The target is the bacterial septum site-determining protein MinC.

Target sequence: MENNEKLQSLIKIIKQKRSYNNIDNNICYAKSIIINYHIRSGQQIYAKYSDLIVVNNVSNGAELIADGNIHIYGYMRGKALSGANGDKNCQIFCSKLYAELISIAGEYLVKDEIDKQFIGQASRIFLKRNLITIKQLS

Starting nanobody, numbered sequentially rather than by an antibody scheme: QWQLVESGGGLVQAGGSLRLSCTASGFTIGDYFVGWYRQTAGNEREWVAFITSFGFINYADSVKGRFTISRDNAKNTVYLQMNSLKPEDTAVYYCATDGSEFGGGRSWGQGTPVTVSS

Structure prediction before any mutation:
């Protein structure tokens, strides 16, 4: 069974086209992918070799994947997977944390494992010694 | 009731292969993120591979090129094909999902031990 090779190829082309248009045609200097609409249940966004910035809400059942960092300036109710290529230095930032899943480089927490003090709060999520760590943003 | 059961572990010589299975009951495994993890005694659990509900796949650097994750929805099972095994791959292997019967939780299996002898 193929693992979305055609879809992965299309996503890569879109990312390279955006980078090329902005300044730089080297993927190592990839720009952030910015989405300014509500990401709804059943939708998946993959930012290959790039940060993903969402300026809107993310519904339950939506899935955000990025090789870089993920920023959600809104309600984060879905799933977010940063550092999806294995980059442990990636982080997730959100304005209101209600996520079904937060993951960095394969480590993850589900909603019931998120300390209640962070639910609904502006949050910074990162790995500390391979453990998902959440800090409140002031 | 939701359950995950790992199987397929055992003793194998270095350079050999094993195929681990993570079989779900009570829910459809293909609707969820599924990760494979491994742990040796006294150490933190280490991520090995994952497959998302949409079929996105990735691997830890230590296993890339040797391990392959796949999903068979008809059997409600996620597999980890482990080739070119090394003694450092010795661990208890676990699968886990981001799903629970009432939402917001996680399901883990009981683990399947793998020993790779030199």

None of these binders has been made or tested, and all structures and outcomes are computed predictions.

## Step 1: Four changes in CDR2

Predicted binding is impaired with aspartate in place of the binder's Ser53, isoleucine in place of Phe56, threonine in place of Ile57 and lysine in place of Asn58. Originally, Phe56 rests against MinC Tyr46, Ile65 and Ala84, and Asn58 hydrogen-bonds to that alanine's backbone. The variant cannot be placed reliably. Disturbing these contacts may be the cause, but no change is isolated.

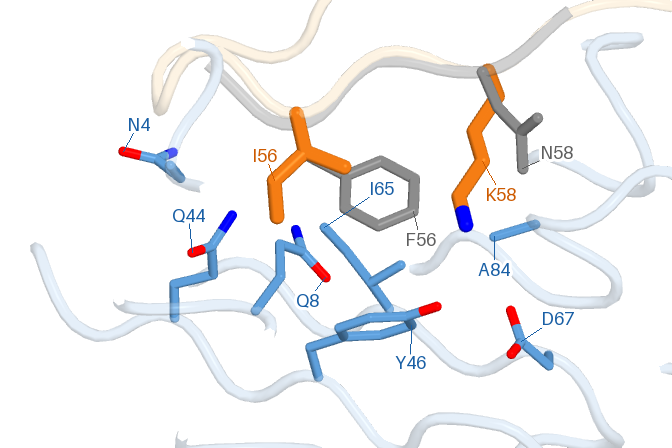
Isoleucine in place of Phe56 and lysine in place of Asn58, overlaid on the earlier pose, with old side chains gray, new ones orange, and MinC residues including Tyr46, Ile65 and Ala84 blue. Here and below, any dashes link polar atoms that lie close in one sampled model; the text follows the consensus of the predictions, so the two can differ.

## Step 2: Position 106

Scoring glutamate in place of Arg106 suggests poorer predicted binding. This CDR3 arginine lies against MinC Tyr108 and Val110, hydrogen-bonds to the tyrosine's backbone and forms a salt bridge with MinC Glu113. The variant's placement is uncertain, but reversing the charge plausibly turns attraction into repulsion.

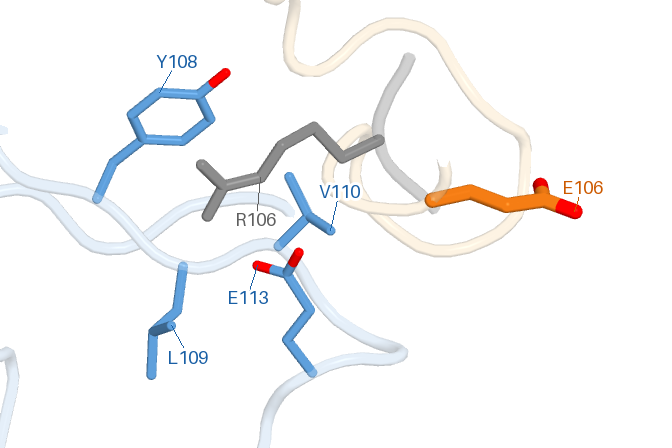
Glutamate in place of Arg106, overlaid on the earlier pose near MinC Tyr108, Val110 and Glu113.

## Step 3: Position 97

The prediction for valine in place of Thr97 is affinity-reducing. Thr97 hydrogen-bonds to MinC Tyr108 through its backbone, which valine could also do, yet the variant has no dependable pose. The contacts do not explain why exchanging a hydroxyl for a methyl matters. The starting design remains the running best.

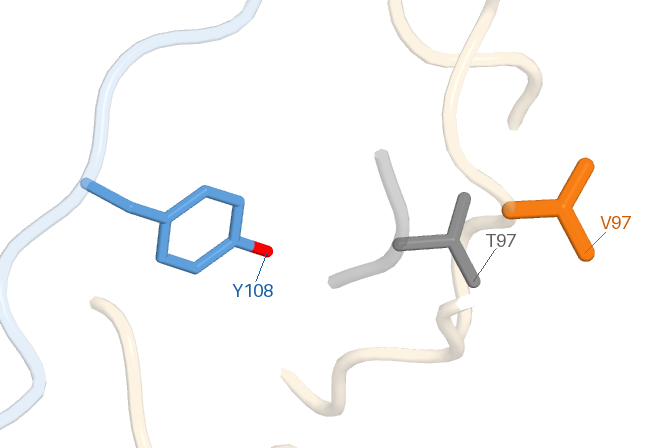
Valine in place of Thr97, beside MinC Tyr108.

## Step 4: Positions 53, 54, 58 and 59

With threonine in place of Ser53, glycine in place of Phe54, threonine in place of Asn58 and glycine in place of Tyr59, the binder is expected to bind better. All four are carried into the new running best.

Where Ser53 only grazes MinC Glu63, Thr53 makes a backbone hydrogen bond to it and also bonds to MinC Lys79. Position 54 trades ring contacts with MinC Gly42, Gln44 and Glu63 for a backbone hydrogen bond to that glutamate. Thr58 keeps the bond to MinC Ala84 and adds packing there, while Gly59 just reaches MinC Asn85. Elsewhere, the binder's Gly104 loses its backbone bond to MinC Asp112. Removing the ring may let CDR2 approach this polar patch more closely, though the four changes share the credit.

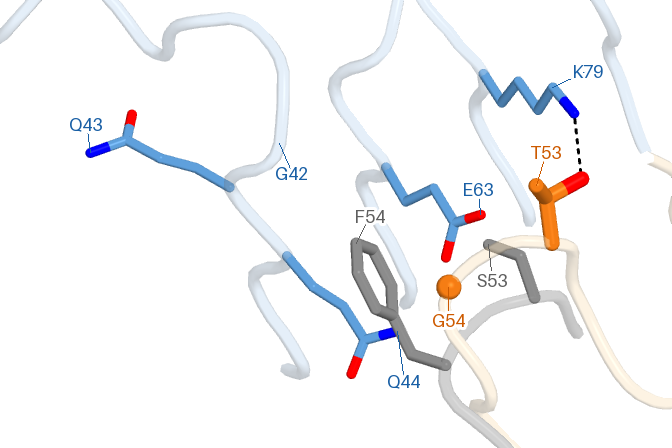
Glycine in place of Phe54 and threonine in place of Ser53, near MinC Gln44, Glu63 and Lys79.

## Step 5: Position 98

In the modelled complex, glycine in place of Asp98 is roughly affinity-neutral, and it is not kept. Asp98 forms a salt bridge with MinC Lys79 and leans on MinC Leu101, whereas glycine only brushes MinC Tyr108 and Val110. Other contacts shift too: Thr53 exchanges its bond to MinC Lys79 for one to MinC Glu63, Thr52 and Phe56 gain packing, and Phe50 loses some. Either the salt bridge contributes little or these adjustments offset its loss.

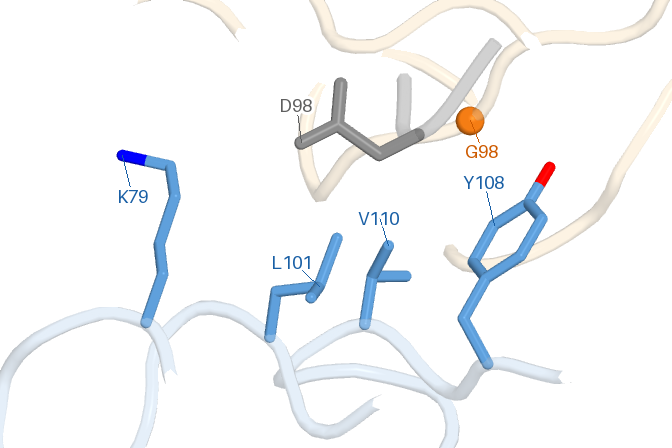
Glycine in place of Asp98, near MinC Lys79, Leu101, Tyr108 and Val110.

## Step 6: Positions 50, 54, 103 and 106

Consider leucine in place of Phe50, arginine in place of Gly54, alanine in place of Gly103 and serine in place of Arg106, which together greatly impair predicted binding. No reliable complex emerges. In the running best, Phe50 covers MinC Leu81 and Gly106, Gly54 bonds to MinC Glu63, and Gly103 makes little contact. Serine is probably too short to bridge MinC Tyr108 and Glu113 as Arg106 does, but any of the changes could contribute.

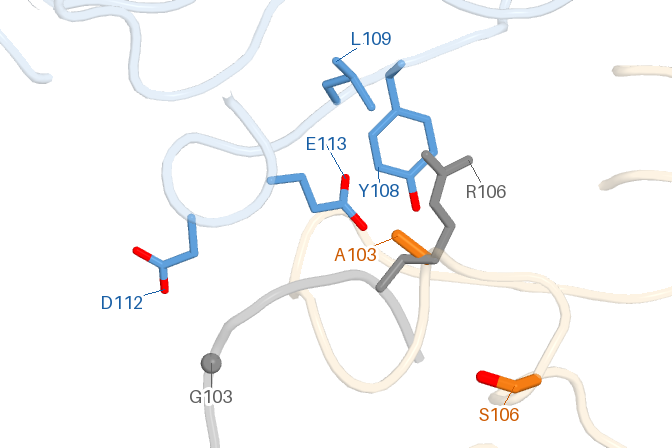
Serine in place of Arg106 and alanine in place of Gly103, overlaid on the earlier pose near MinC Tyr108, Asp112 and Glu113.

## Step 7: Position 105

Computed binding with alanine in place of Gly105 is severely impaired. Gly105 only skims MinC Val110 and Glu113, yet one added methyl leaves the pose uncertain. CDR3 may need a backbone shape that favors glycine, or may lack room for a side chain. Light contact does not mean a position is free to vary.

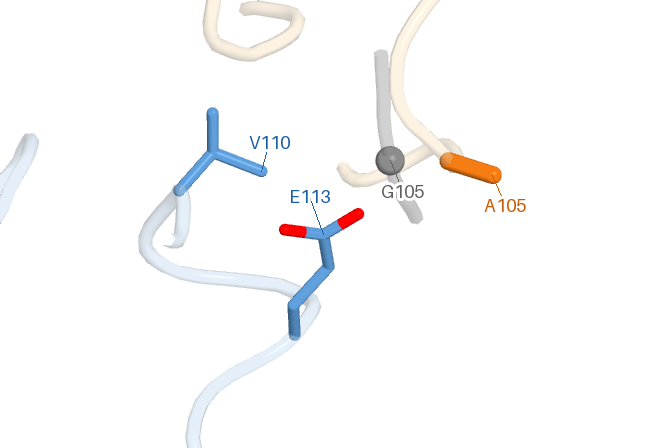
Alanine in place of Gly105, overlaid on the earlier pose near MinC Val110 and Glu113.

## Step 8: Position 53

Scoring proline in place of Thr53 points to far better predicted binding, and this becomes the running best. Threonine's hydrogen bonds to MinC Glu63 and Lys79 give way to packing against that lysine, and neighbouring Gly54 gains a backbone bond to MinC Gln44. Proline restricts the backbone and may hold the loop in a useful shape, so giving up hydrogen bonds need not be costly.

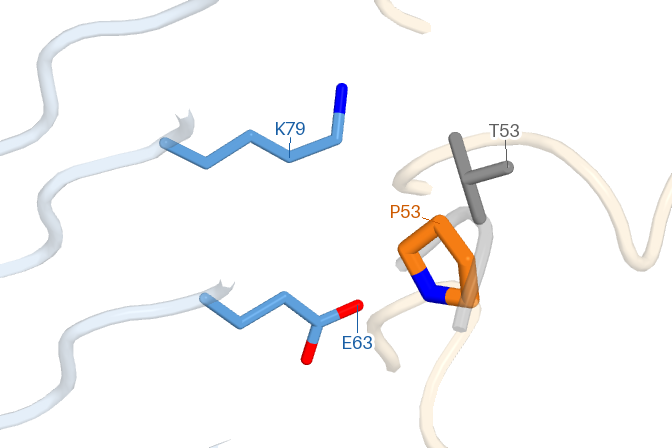
Proline in place of Thr53, beside MinC Glu63 and Lys79.

## Step 9: Positions 53, 54, 56 and 106

For asparagine in place of Pro53, tyrosine in place of Gly54, threonine in place of Phe56 and glutamine in place of Arg106, the prediction is strongly affinity-reducing. The set removes the proline beside MinC Lys79, adds bulk near MinC Gln44 and Glu63, takes the ring away from MinC Tyr46 and Ile65, and neutralizes the charge facing MinC Glu113. The new contacts are uncertain, and the effects cannot be separated.

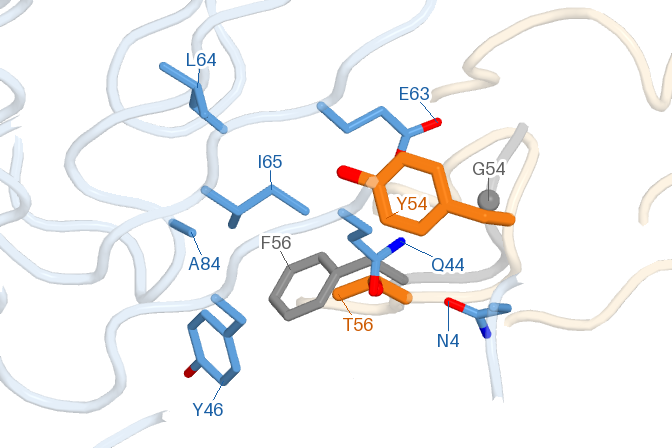
Tyrosine in place of Gly54 and threonine in place of Phe56, overlaid on the earlier pose near MinC Gln44, Tyr46, Glu63 and Ile65.

## Step 10: Position 53 again

With arginine in place of Pro53, the binder is predicted to bind about equally well, and proline stays. Arginine gives up the packing against MinC Lys79 but makes a backbone hydrogen bond to MinC Glu63. Since a long, flexible residue does as well, proline's rigidity cannot be the only way to satisfy this position.

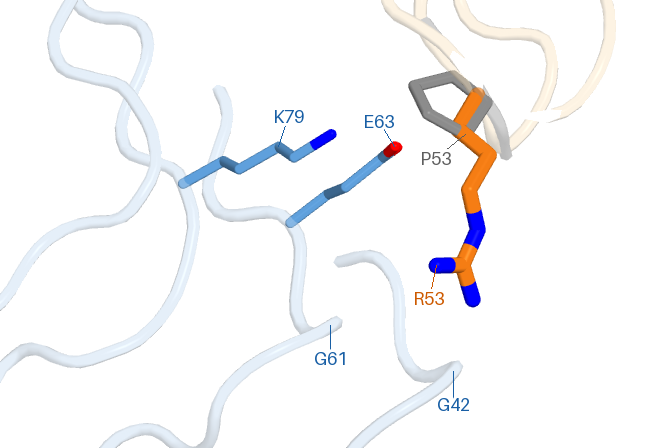
Arginine in place of Pro53, near MinC Gly42, Gly61, Glu63 and Lys79.

## Step 11: Positions 54, 58, 98 and 103

In the modelled complex, alanine in place of Gly54, valine in place of Thr58, asparagine in place of Asp98 and histidine in place of Gly103 sharply reduce affinity. The binder adopts a different pose. Position 54 loses its bonds to MinC Gln44 and Glu63, and position 58 moves from MinC Ala84 to MinC Leu101 and Tyr108. Position 98 leaves MinC Lys79 for MinC Gln44 and Tyr46, with His103 nearby. These new contacts reflect a repositioned binder and say little about any single side chain.

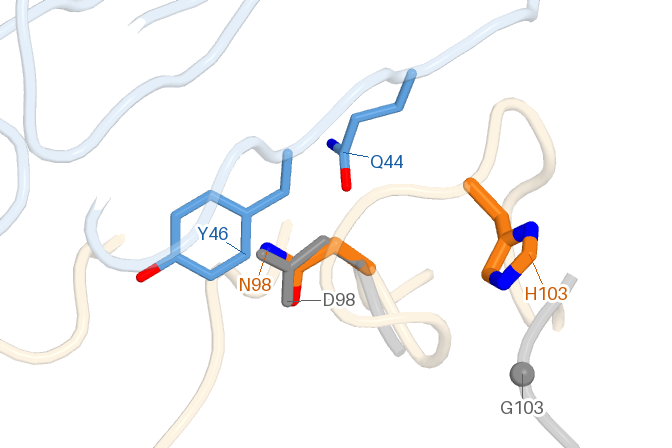
Asparagine in place of Asp98 and histidine in place of Gly103 near MinC Gln44 and Tyr46, with the old binder overlaid on the new pose.

## Step 12: Isoleucine at 98

Isoleucine in place of Asp98 is worth a look, because it greatly impairs predicted binding. Aspartate contacts MinC Lys79 and Leu101, while this variant finds no trustworthy placement. Glycine's tolerance in step 5 suggests that the lost salt bridge is not the main problem. More likely, a bulky, branched side chain fits poorly, even with hydrophobic neighbours.

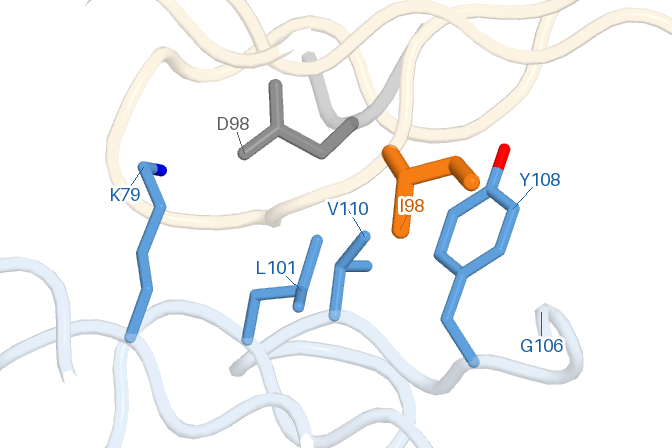
Isoleucine in place of Asp98, overlaid on the earlier pose near MinC Lys79, Leu101 and Tyr108.

## Step 13: Positions 52, 97, 105 and 106

Predicted binding is heavily impaired with lysine in place of Thr52, valine in place of Thr97, and tyrosine in place of both Gly105 and Arg106. Thr52 normally touches and hydrogen-bonds to MinC Glu63. Lysine might pair with that acid, but no reliable pose shows it. The other three positions, facing MinC Tyr108 through Glu113, are each sensitive in earlier steps, so lysine cannot be judged here.

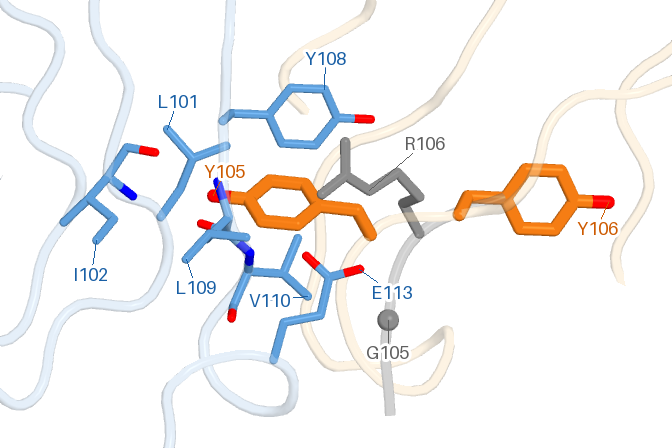
Tyrosine in place of both Arg106 and Gly105, overlaid on the earlier pose near MinC Tyr108, Val110 and Glu113.

## Step 14: Serine at 98

Scoring serine in place of Asp98 suggests better predicted binding, and the change joins the running best. Serine gives up the salt bridge to MinC Lys79 and only lightly meets MinC Leu101, Tyr108 and Val110. Elsewhere, the binder's Trp47 gains contact with MinC Gly86, and Phe56 loses its packing against MinC Ala84. A small, uncharged side chain may suit this largely nonpolar spot, avoiding aspartate's charge and isoleucine's bulk while filling more space than glycine.

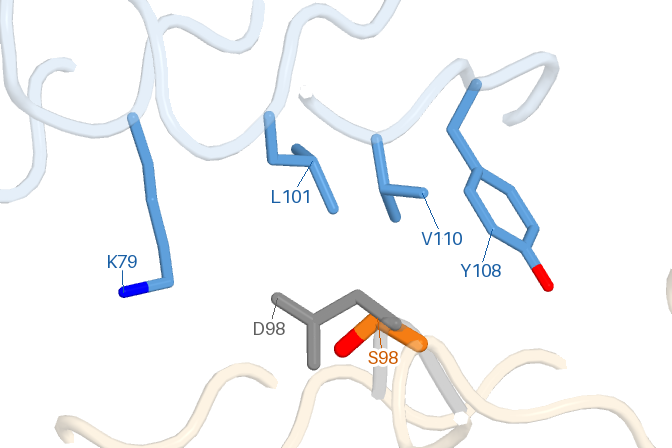
Serine in place of Asp98, near MinC Lys79, Leu101, Tyr108 and Val110.

## Step 15: Positions 53, 54, 58 and 98

For serine in place of Pro53, phenylalanine in place of Gly54, asparagine in place of Thr58 and aspartate in place of Ser98, the computed effect is strongly affinity-reducing. All four restore starting residues. The ring contacts at 54, the salt bridge to MinC Lys79 and Gly104's bond to MinC Asp112 return. Position 54's backbone bonds disappear, along with the packing at 53 and 58, and the regained contacts apparently do not compensate.

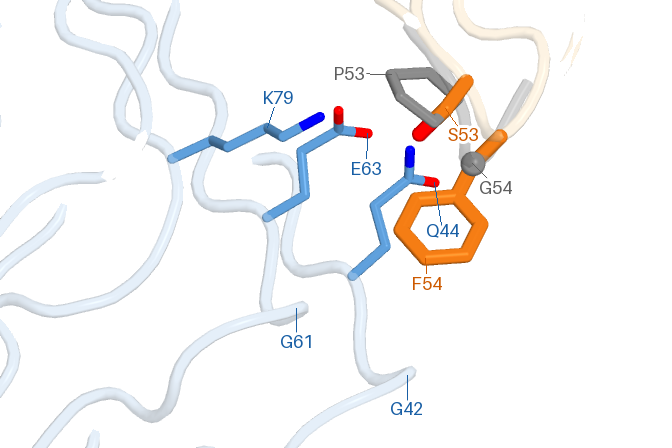
Phenylalanine in place of Gly54 and serine in place of Pro53, near MinC Gly42, Gln44, Glu63 and Lys79.

## Step 16: Position 54

With phenylalanine in place of Gly54 alone, the binder is expected to bind far worse. The ring settles against MinC Gly42 and Glu63, and Gly104 again bonds to MinC Asp112. However, the backbone bonds to MinC Gln44 and Glu63 vanish, and Pro53 no longer rests on MinC Lys79. This isolates position 54 and supports the idea that a bulky side chain keeps the loop's backbone from its partners.

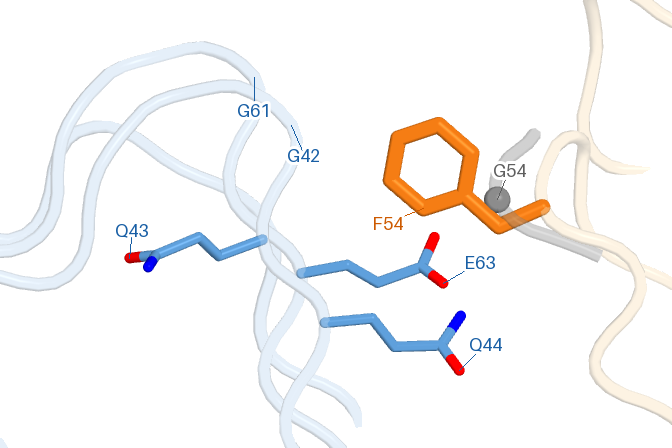
Phenylalanine in place of Gly54, near MinC Gly42, Gln44 and Glu63.

## Step 17: Positions 54, 56, 58 and 97

The variant with threonine in place of Gly54, methionine in place of Phe56, tryptophan in place of Thr58 and alanine in place of Thr97 is predicted to be strongly affinity-reducing. Its placement is unresolved. Losing glycine beside MinC Gln44 and Glu63 may be enough, but the set also removes the ring against MinC Tyr46 and Ile65, adds bulk near MinC Ala84 and alters sensitive position 97.

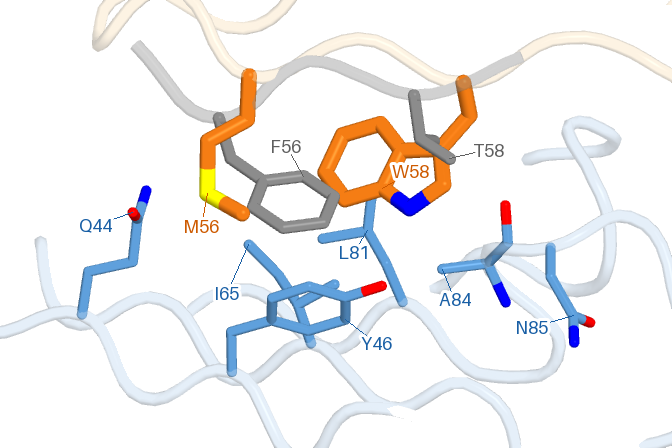
Methionine in place of Phe56 and tryptophan in place of Thr58, near MinC Tyr46, Ile65 and Ala84.

## What MinC wants from a binder

The best design overall comes from step 14 and carries Pro53, Gly54, Thr58, Gly59 and Ser98. It is predicted to bind far better than the start, with a confidently modelled interface.

Final sequence: QWQLVESGGGLVQAGGSLRLSCTASGFTIGDYFVGWYRQTAGNEREWVAFITPGGFITGADSVKGRFTISRDNAKNTVYLQMNSLKPEDTAVYYCATSGSEFGGGRSWGQGTPVTVSS

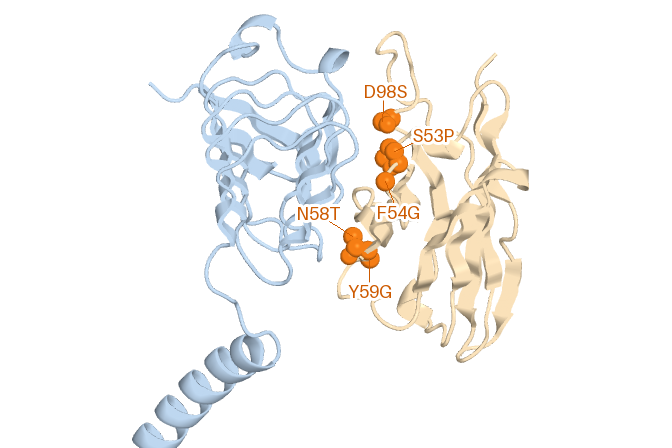
The final complex, with MinC pale blue, the binder pale orange and side chains that differ from the start as orange spheres.

The predictions favor an aromatic core: Phe33 against MinC Leu81, Leu101 and Tyr108, Trp47 against MinC Gly86, Ala105 and Gly106, Phe50 against MinC Leu81, and Phe56 against MinC Tyr46 and Ile65. Around it, the binder's Tyr37, Glu44, Thr52 and Thr58 hydrogen-bond to MinC Gly106, Asn130, Glu63 and Ala84, respectively. None of these positions is varied alone, so their roles are inferred mainly from contacts.

Single changes give firmer guidance. In CDR2, the predictions favor glycine at 54, whose backbone reaches MinC Gln44 and Glu63, with proline or arginine at 53. In CDR3, they favor threonine at 97, small neutral serine at 98, glycine at 105 and arginine at 106 against MinC Tyr108. They disfavor bulk at 54 or 98, valine at 97, even a methyl at 105, and a negative charge at 106.